Client: The target is an HD domain-containing protein from Cohnella, possibly just one domain of it.

Target sequence: MRKSLSSGLRTLGRSLDSVTFSHSLRVGLLAQAMSEPLRMSDEDRQKFTLACCFHDIGKLGIPDSILLKSAPLDPSEKIRLRAHPLFGLEFIRKLGWSDRRMLDTIRSHHERWDGTGYPDGLSGRRIPSWARMCAVIDAFDAMVQPRSYNSVKSLKEAKEELDAQRDVQFDGRYVDLFLALPDSTVERIQSIQ

Starting minibinder: MSEKEKKLIRNIIKVAYLIGMLKLLYFIKDLMSEETYNEMKKMFEDKKDQVIEKVEKLIEEIQ

Structure prediction before any mutation:
Amino acid sequence: MRKSLSSGLRTLGRSLDSVTFSHSLRVGLLAQAMSEPLRMSDEDRQKFTLACCFHDIGKLGIPDSILLKSAPLDPSEKIRLRAHPLFGLEFIRKLGWSDRRMLDTIRSHHERWDGTGYPDGLSGRRIPSWARMCAVIDAFDAMVQPRSYNSVKSLKEAKEELDAQRDVQFDGRYVDLFLALPDSTVERIQSIQ
Amino acid sequence: MSEKEKKLIRNIIKVAYLIGMLKLLYFIKDLMSEETYNEMKKMFEDKKDQVIEKVEKLIEEIQ
Repeated sequence: MRKSLSSGLRTLGRSLDSVTFSHSLRVGLLAQAMSEPLRMSDEDRQKFTLACCFHDIGKLGIPDSILLKSAPLDPSEKIRLRAHPLFGLEFIRKLGWSDRRMLDTIRSHHERWDGTGYPDGLSGRRIPSWARMCAVIDAFDAMVQPRSYNSVKSLKEAKEELDAQRDVQFDGRYVDLFLALPDSTVERIQSIQ
Repeated sequence: MSEKEKKLIRNIIKVAYLIGMLKLLYFIKDLMSEETYNEMKKMFEDKKDQVIEKVEKLIEEIQ
């Protein structure tokens, strides 16, 4: 039996499950922090948090050869990966989620303010507001967390990149709200491993 | 490495993703109804079991 191979692969698997858990938790906590200045009701805060935590659930519908590829994706693979918001919407509906704003977050979190995003090519305020907020939060976490093939940005560098992408990639209003969060709050969430 | 060995590794990584999602779900279960929690848990567990079965078959095929 290949017990040493199985043991090594299980150790790798445990390491990767911690990365998935920590990312989703940080994104959810950043969503809660943003909900404070927006004065969301407790119910809306819970729904927004859940939608942000699970925004990428549709990746379960993407072939592993694409999702887990260590090399850059070719154009056809990129098109297939871009289907994950639609798969996510399908999964969430089967789970009985019916709040339109949660569904919109899952579907539209890859729309860009300038209209060059997916799946619908929405621009500006036609992008659902919760999806616009989720995009800022997710991009921030991706910039400040170690990844095997991404450079890590400092908090200052990530804030500068968000600001540079205002009204291009992101809704500038929600960039401003994110940047106004206390540094101590963001740093505490950023430190979660 | 053979294509079957590459597929084995990818499926093991997918099991790890599903375990991470189950950990998250448990940690934030108070943000949802018990019914919603149980339905999401079942979905992730069923998918994890399907992928584990695929892993087991690939291990047998590589031997």

Consultant: All the structures and effects on binding here are computed estimates, not measured results.

Client: For the binder's I62L mutant, which way does binding to the target move?

Consultant: Neither way, by the prediction. Position 62 lies at the end of the binder's second helix, where neither isoleucine nor leucine holds a lasting contact with the target. The starting sequence remains the working design.

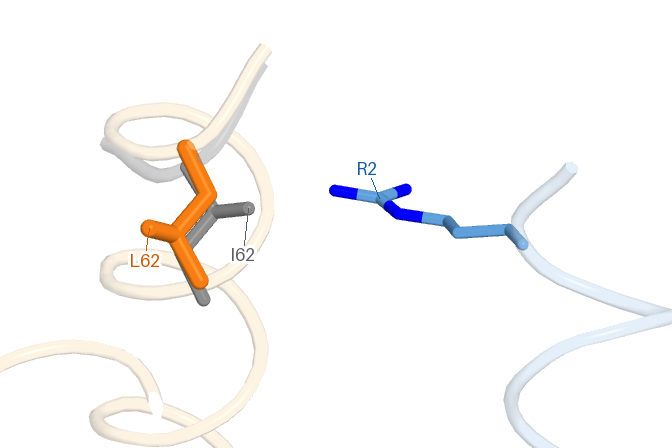
I62L with the target's R2, showing the old side chain in gray, the new one in orange and target residues in blue. Dashes in these pictures mark polar contacts in a single prediction; the text goes by what most predictions agree on, which may be fewer bonds.

Client: What does I62T do to the strength of the complex?

Consultant: Nothing notable is predicted. Threonine is smaller and more polar, but it too stays clear of the target. Elsewhere, the binder's K23 loses its packing against the target's F21, at no evident cost. I62 stays.

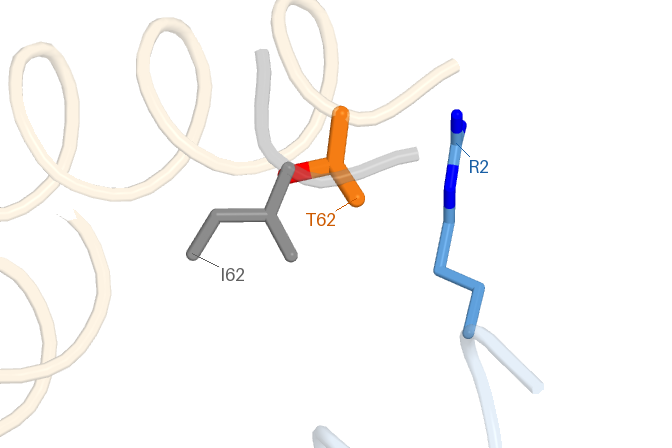
I62T, drawn with the target's R2.

Client: I'm thinking about R10H. Is it worth it?

Consultant: Not for binding; no change is expected. R10, on the binder's first helix, rests against the target's D64, S65 and L68. The histidine mutant's placement is uncertain, so I can't say whether its shorter side chain keeps those contacts. It isn't carried forward.

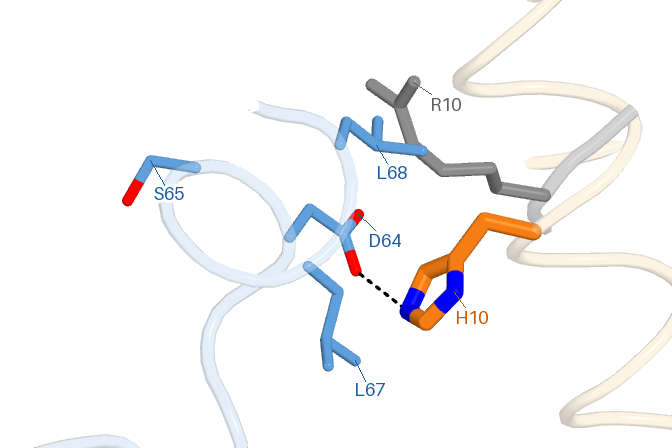
R10H beside the target's D64, S65, L67 and L68.

Client: What's the binding outcome of Y17R?

Consultant: A predicted improvement. Y17, in the first helix, packs against the target's T20, whereas arginine only grazes the target's T20, K59, D64 and L67. Such light contacts explain little, though a long, positively charged side chain may suit the neighborhood of the acidic D64. Y17R joins the working design.

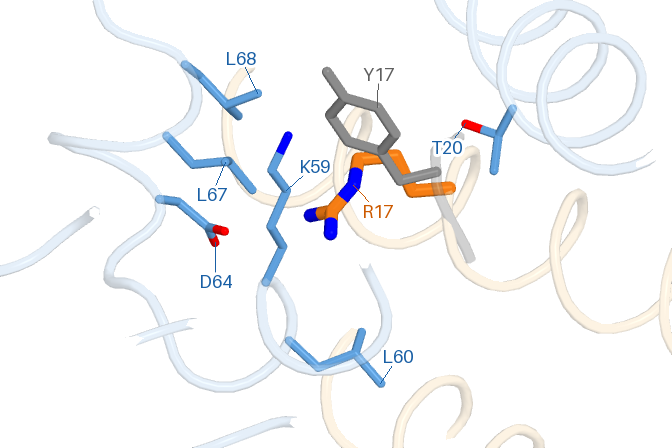
Y17R among the target's T20, K59, L60, D64, L67 and L68.

Client: Is the F44V mutant better, worse or the same as the working design for binding?

Consultant: Worse, according to the prediction. F44 reaches from the second helix to a hydrophobic patch formed by the target's F54, I57 and L60. The mutant has no reliable modelled arrangement, but valine is probably too short to cover what the ring covers. F44 stays.

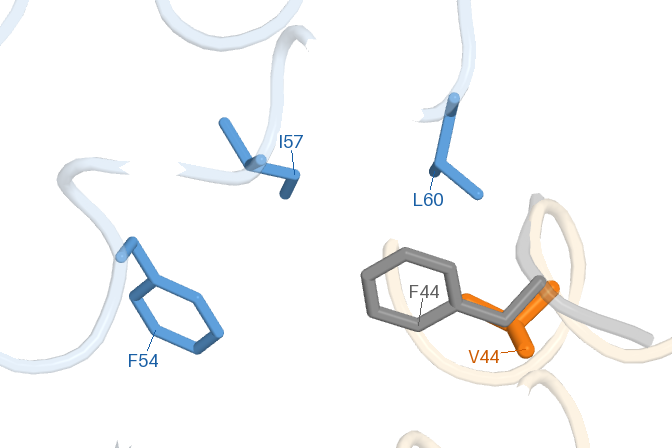
F44V with the target's F54, I57 and L60.

Client: For R17A, what's the direction of any change in binding?

Consultant: Downward: binding is predicted to deteriorate. Alanine gives up both the charge and the reach that bring R17 close to the target's T20, K59, D64 and L67. How this mutant sits is unclear, but the result suggests that arginine contributes more than its light contacts imply. We keep R17.

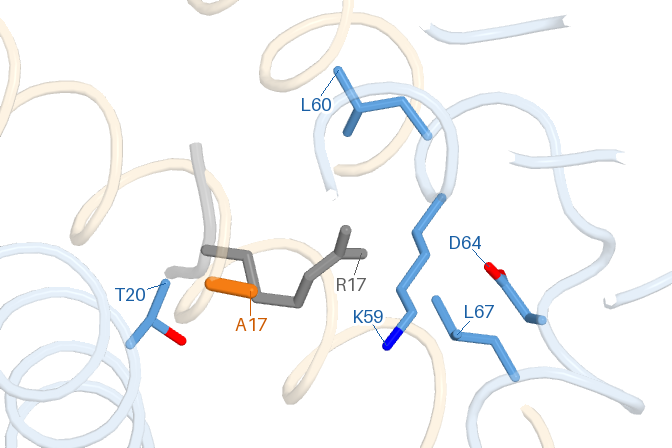
R17A near the target's T20, K59, L60, D64 and L67.

Client: What do R10Y and I13F together do to the strength of the complex?

Consultant: They strengthen it, in the prediction. Y10 lies against the target's D64, S65 and L68, just as arginine does. One helical turn along, F13 keeps isoleucine's contacts with the target's L16 and L68 but drops the one with L12. Broad aromatic rings may cover these leucines better, although I can't divide the credit between the mutations. Both enter the working design.

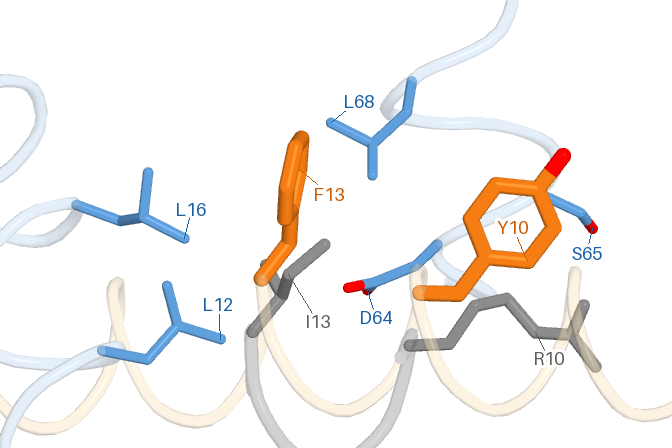
R10Y and I13F with the target's L12, L16, D64, S65 and L68.

Client: Would A16R with R17E be worth making?

Consultant: Probably not; binding is predicted to fall sharply. The binder's A16 fits against the target's G13, L16 and D17, where a large side chain may have no room. In the working design, R17 now forms a salt bridge with the target's D64, which glutamate would tend to repel. Either mutation could be responsible, and the mutant's placement is too uncertain to tell. Neither is kept.

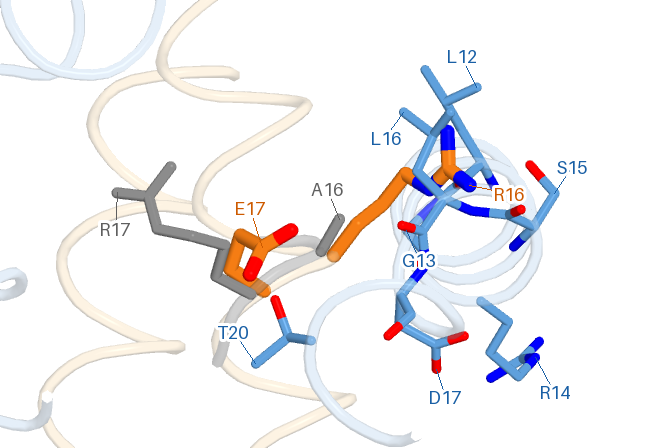
A16R and R17E laid onto the earlier design's pose, with target residues including G13, L16, D17 and T20.

Client: What's the outcome for binding with F13N?

Consultant: A large predicted reduction. Asparagine still touches the target's L16 and L68, as phenylalanine does, so the difference probably lies in the chemistry. A small polar amide covers less hydrophobic surface, and leucine side chains offer it no hydrogen bonds to replace those it makes with water. F13 stays.

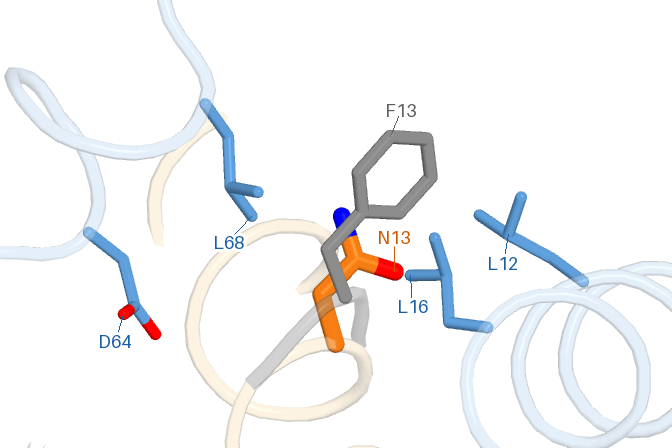
F13N with the target's L12, L16, D64 and L68.

Client: Does L24V plus T36F bind better than the working design, worse, or the same?

Consultant: Far worse, by the prediction. L24, in the first helix, nestles among the target's F21, S24, L25, C53 and F54, while T36, in the second, just brushes the target's W97. Valine has less reach and favors helices less than leucine, and phenylalanine adds considerable bulk. With no dependable structure for the mutant, I can't blame either alone. Both are dropped.

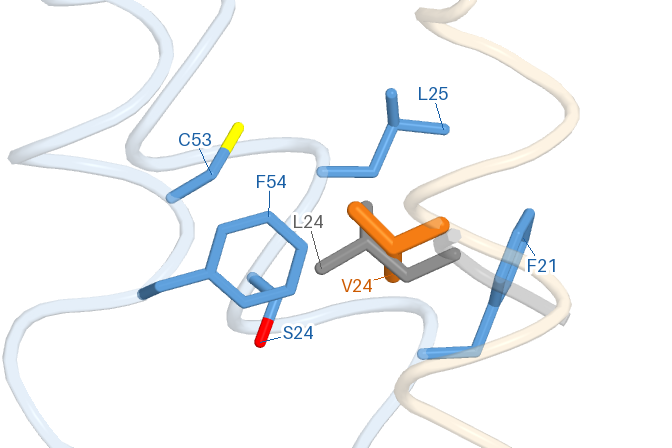
L24V among the target's F21, S24, L25, C53 and F54.

Client: Which way does binding go with K48P?

Consultant: Steeply downward, the prediction says. K48 has no persistent contact with the target, and the mutant's position is unresolved, so contacts don't explain it. However, residue 48 lies well inside the second helix, and proline lacks the backbone hydrogen that helical bonding needs. It probably disrupts the helix that presents the binder's M40, M43 and F44. K48 stays.

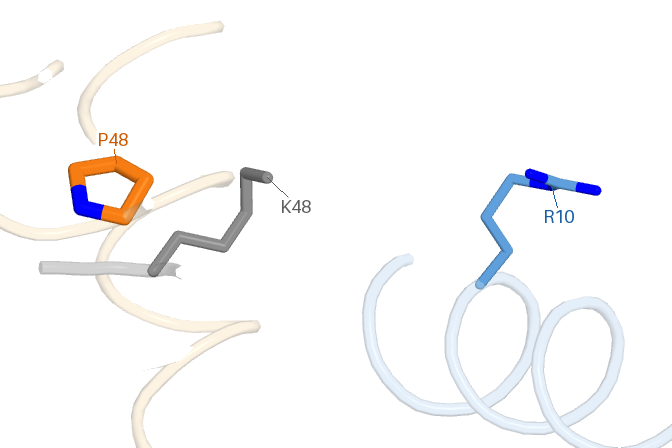
K48P, drawn with the target's R10.

Client: How does M21F affect the strength of the complex?

Consultant: It's predicted to strengthen it. The binder's M21, in the first helix, contacts the target's T20 and F54. Phenylalanine keeps both and adds the target's I57 and L60, so the ring seems to fill more of the patch that the binder's F44 also covers. The binder's R17 also gains packing against the target's T20 and L60. M21F goes into the working design.

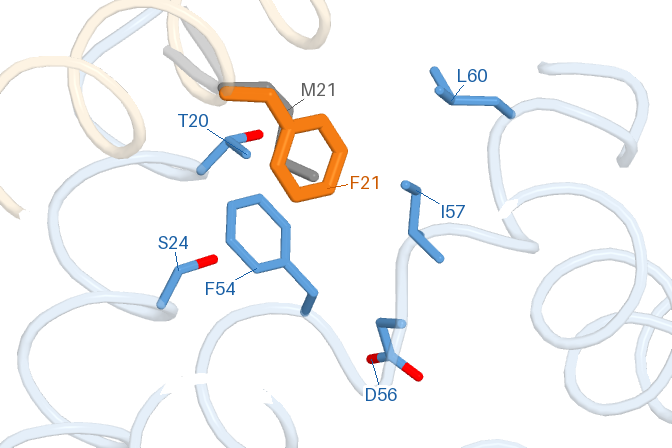
M21F with the target's T20, S24, F54, D56, I57 and L60.

Client: I'm considering M43W. Is that worthwhile?

Consultant: Probably, yes. A gain in binding is predicted. From the second helix, M43 packs against only the target's L95, whereas tryptophan spans the target's L60, F91 and L95. Its wide double ring likely buries hydrophobic surface that methionine leaves uncovered. The working design takes M43W.

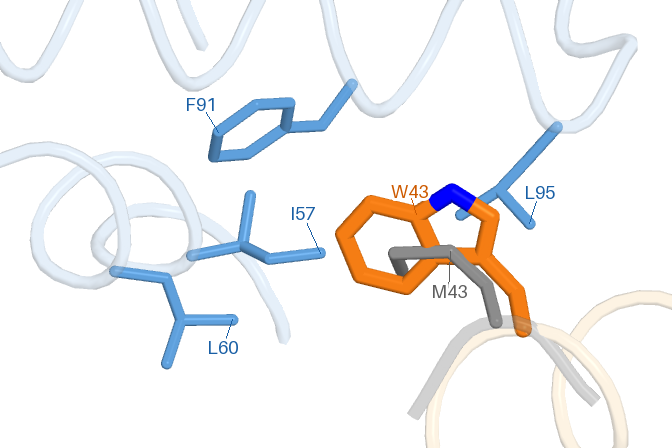
M43W with the target's I57, L60, F91 and L95.

Client: What's the binding outcome of I12F together with M40F?

Consultant: A large reduction is predicted. Position 12, in the first helix, still meets the target's L9, and position 40, in the second, still meets the target's F54, L95 and W97. Elsewhere, the binder's F13 picks up the target's L12, while its K23 loses packing on the target's D17. The rings find no new partners and may crowd sites already filled, but this pair alone can't show which matters. Neither is kept.

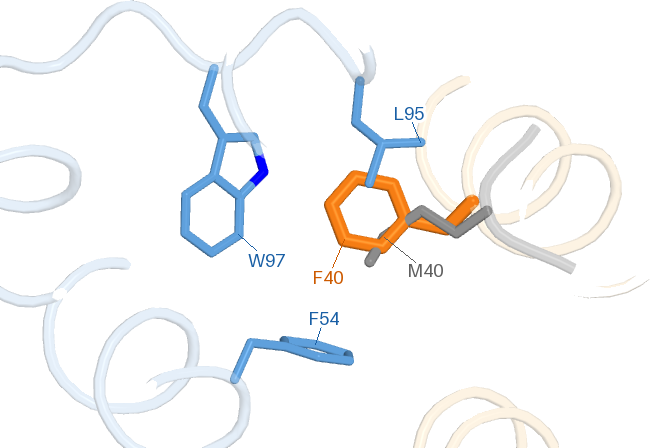
M40F with the target's F54, L95 and W97.

Client: Is L24A better, worse or the same for binding, compared with the working design?

Consultant: It's predicted to be worse. The binder's L24 sits snugly against the target's S24, L25, C53 and F54, while alanine only skims the target's F21, S24, C53 and F54. The binder's I28 also loses the target's L50 and F54, and its K23 loses packing on D17. The binder's F13, L25 and W43 gain contacts with the target's L12, F54 and I57 respectively, but these apparently don't compensate for an underfilled site. L24 stays.

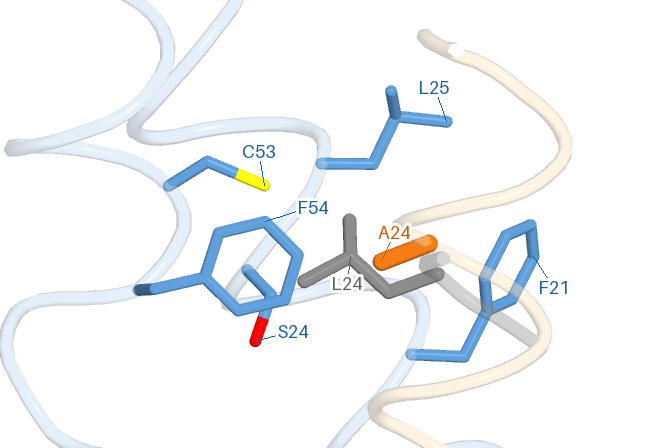
L24A among the target's F21, S24, L25, C53 and F54.

Client: For M40F alone, what's the direction of any change?

Consultant: Downward: weaker binding is expected. Phenylalanine keeps methionine's contacts with the target's F54, L95 and W97 and adds I92, and the binder's F13 gains the target's L12. But the binder's M32 loses the target's L50, and its K23 loses packing on D17. Flexible methionine may fit where a rigid ring shifts the binder. The predicted drop is smaller than with the pair, suggesting that I12F adds a cost there. M40 stays.

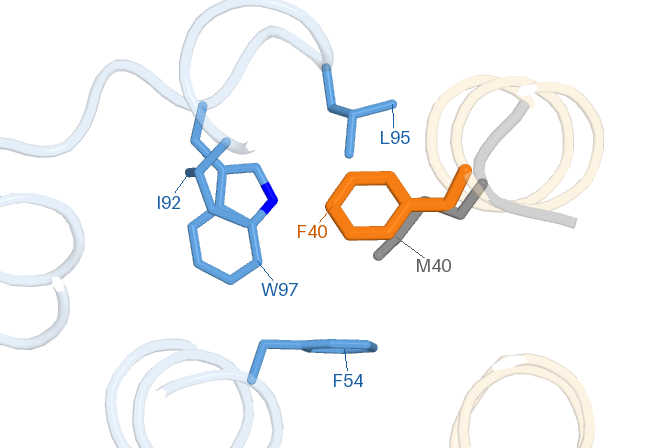
M40F with the target's F54, I92, L95 and W97.

Client: What does E39A do to the strength of the complex?

Consultant: Nothing notable, in the prediction. Position 39 is on the second helix, at the rim of the interface, and both glutamate and alanine make only glancing contact with the target's L95. The charge seems to contribute little there. We keep E39.

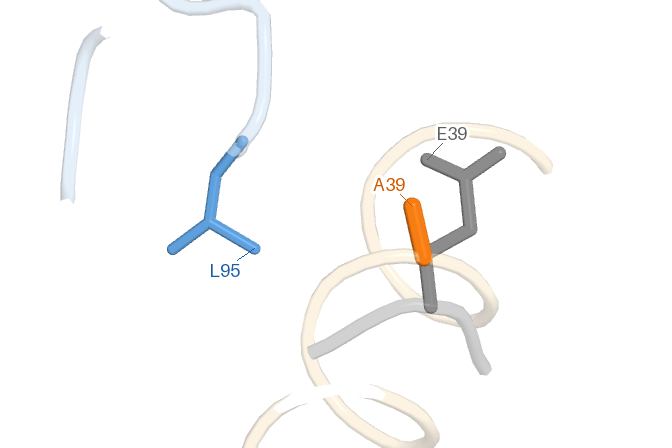
E39A beside the target's L95.

Client: Is I62L worth it in the current working design?

Consultant: Not for binding; no change is expected. As before, neither side chain settles against the target, so I62 stays.

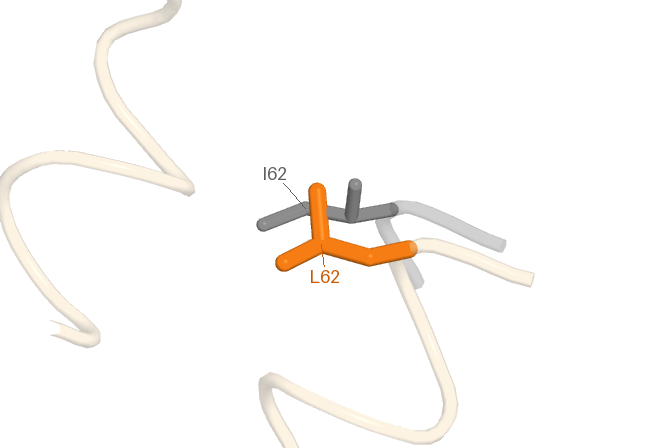
I62L, with no target residue close enough to be drawn.

Client: Which design comes out best overall?

Consultant: The working design carrying R10Y, I13F, Y17R, M21F and M43W. It is predicted to bind far better than the start, and its interface is modelled with confidence.

Final sequence: MSEKEKKLIYNIFKVARLIGFLKLLYFIKDLMSEETYNEMKKWFEDKKDQVIEKVEKLIEEIQ

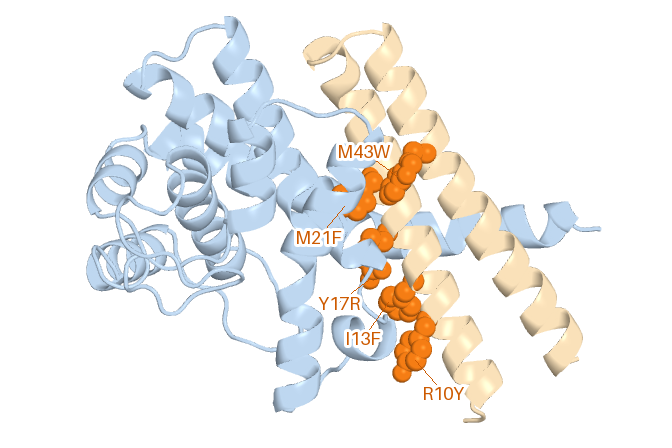
The whole final complex, with the target pale blue, the binder pale orange and side chains that differ from the start as orange spheres.

Client: So what does this target want from a binder?

Consultant: The predictions favor broad hydrophobic coverage from two intact helices. The binder's aromatic F21, W43 and F44 together cover the target's F54, I57, L60, F91 and L95. Binder position 24 favors leucine's reach toward the target's C53 and F54, and position 40 favors methionine over phenylalanine beside the target's W97. The binder's F27, I28, L31 and M32 extend this surface, though their preferences are untested.

Further along the interface, the predictions favor a hydrophobic residue at binder position 13, against the target's L16 and L68, with Y10 and F13 succeeding as a pair. Arginine is preferred at 17, forming a salt bridge with the target's D64, and the binder's K23 makes another with the target's D17.

They argue against shrinking binder residues 17, 24 or 44, putting a small polar residue at 13, or placing proline within the second helix. Extra bulk at 12 and 16 and a negative charge at 17 also look risky, though those appear only in double mutants. Aromatic rings seem to help where there is hydrophobic surface left to cover, and to hurt where the fit is already close.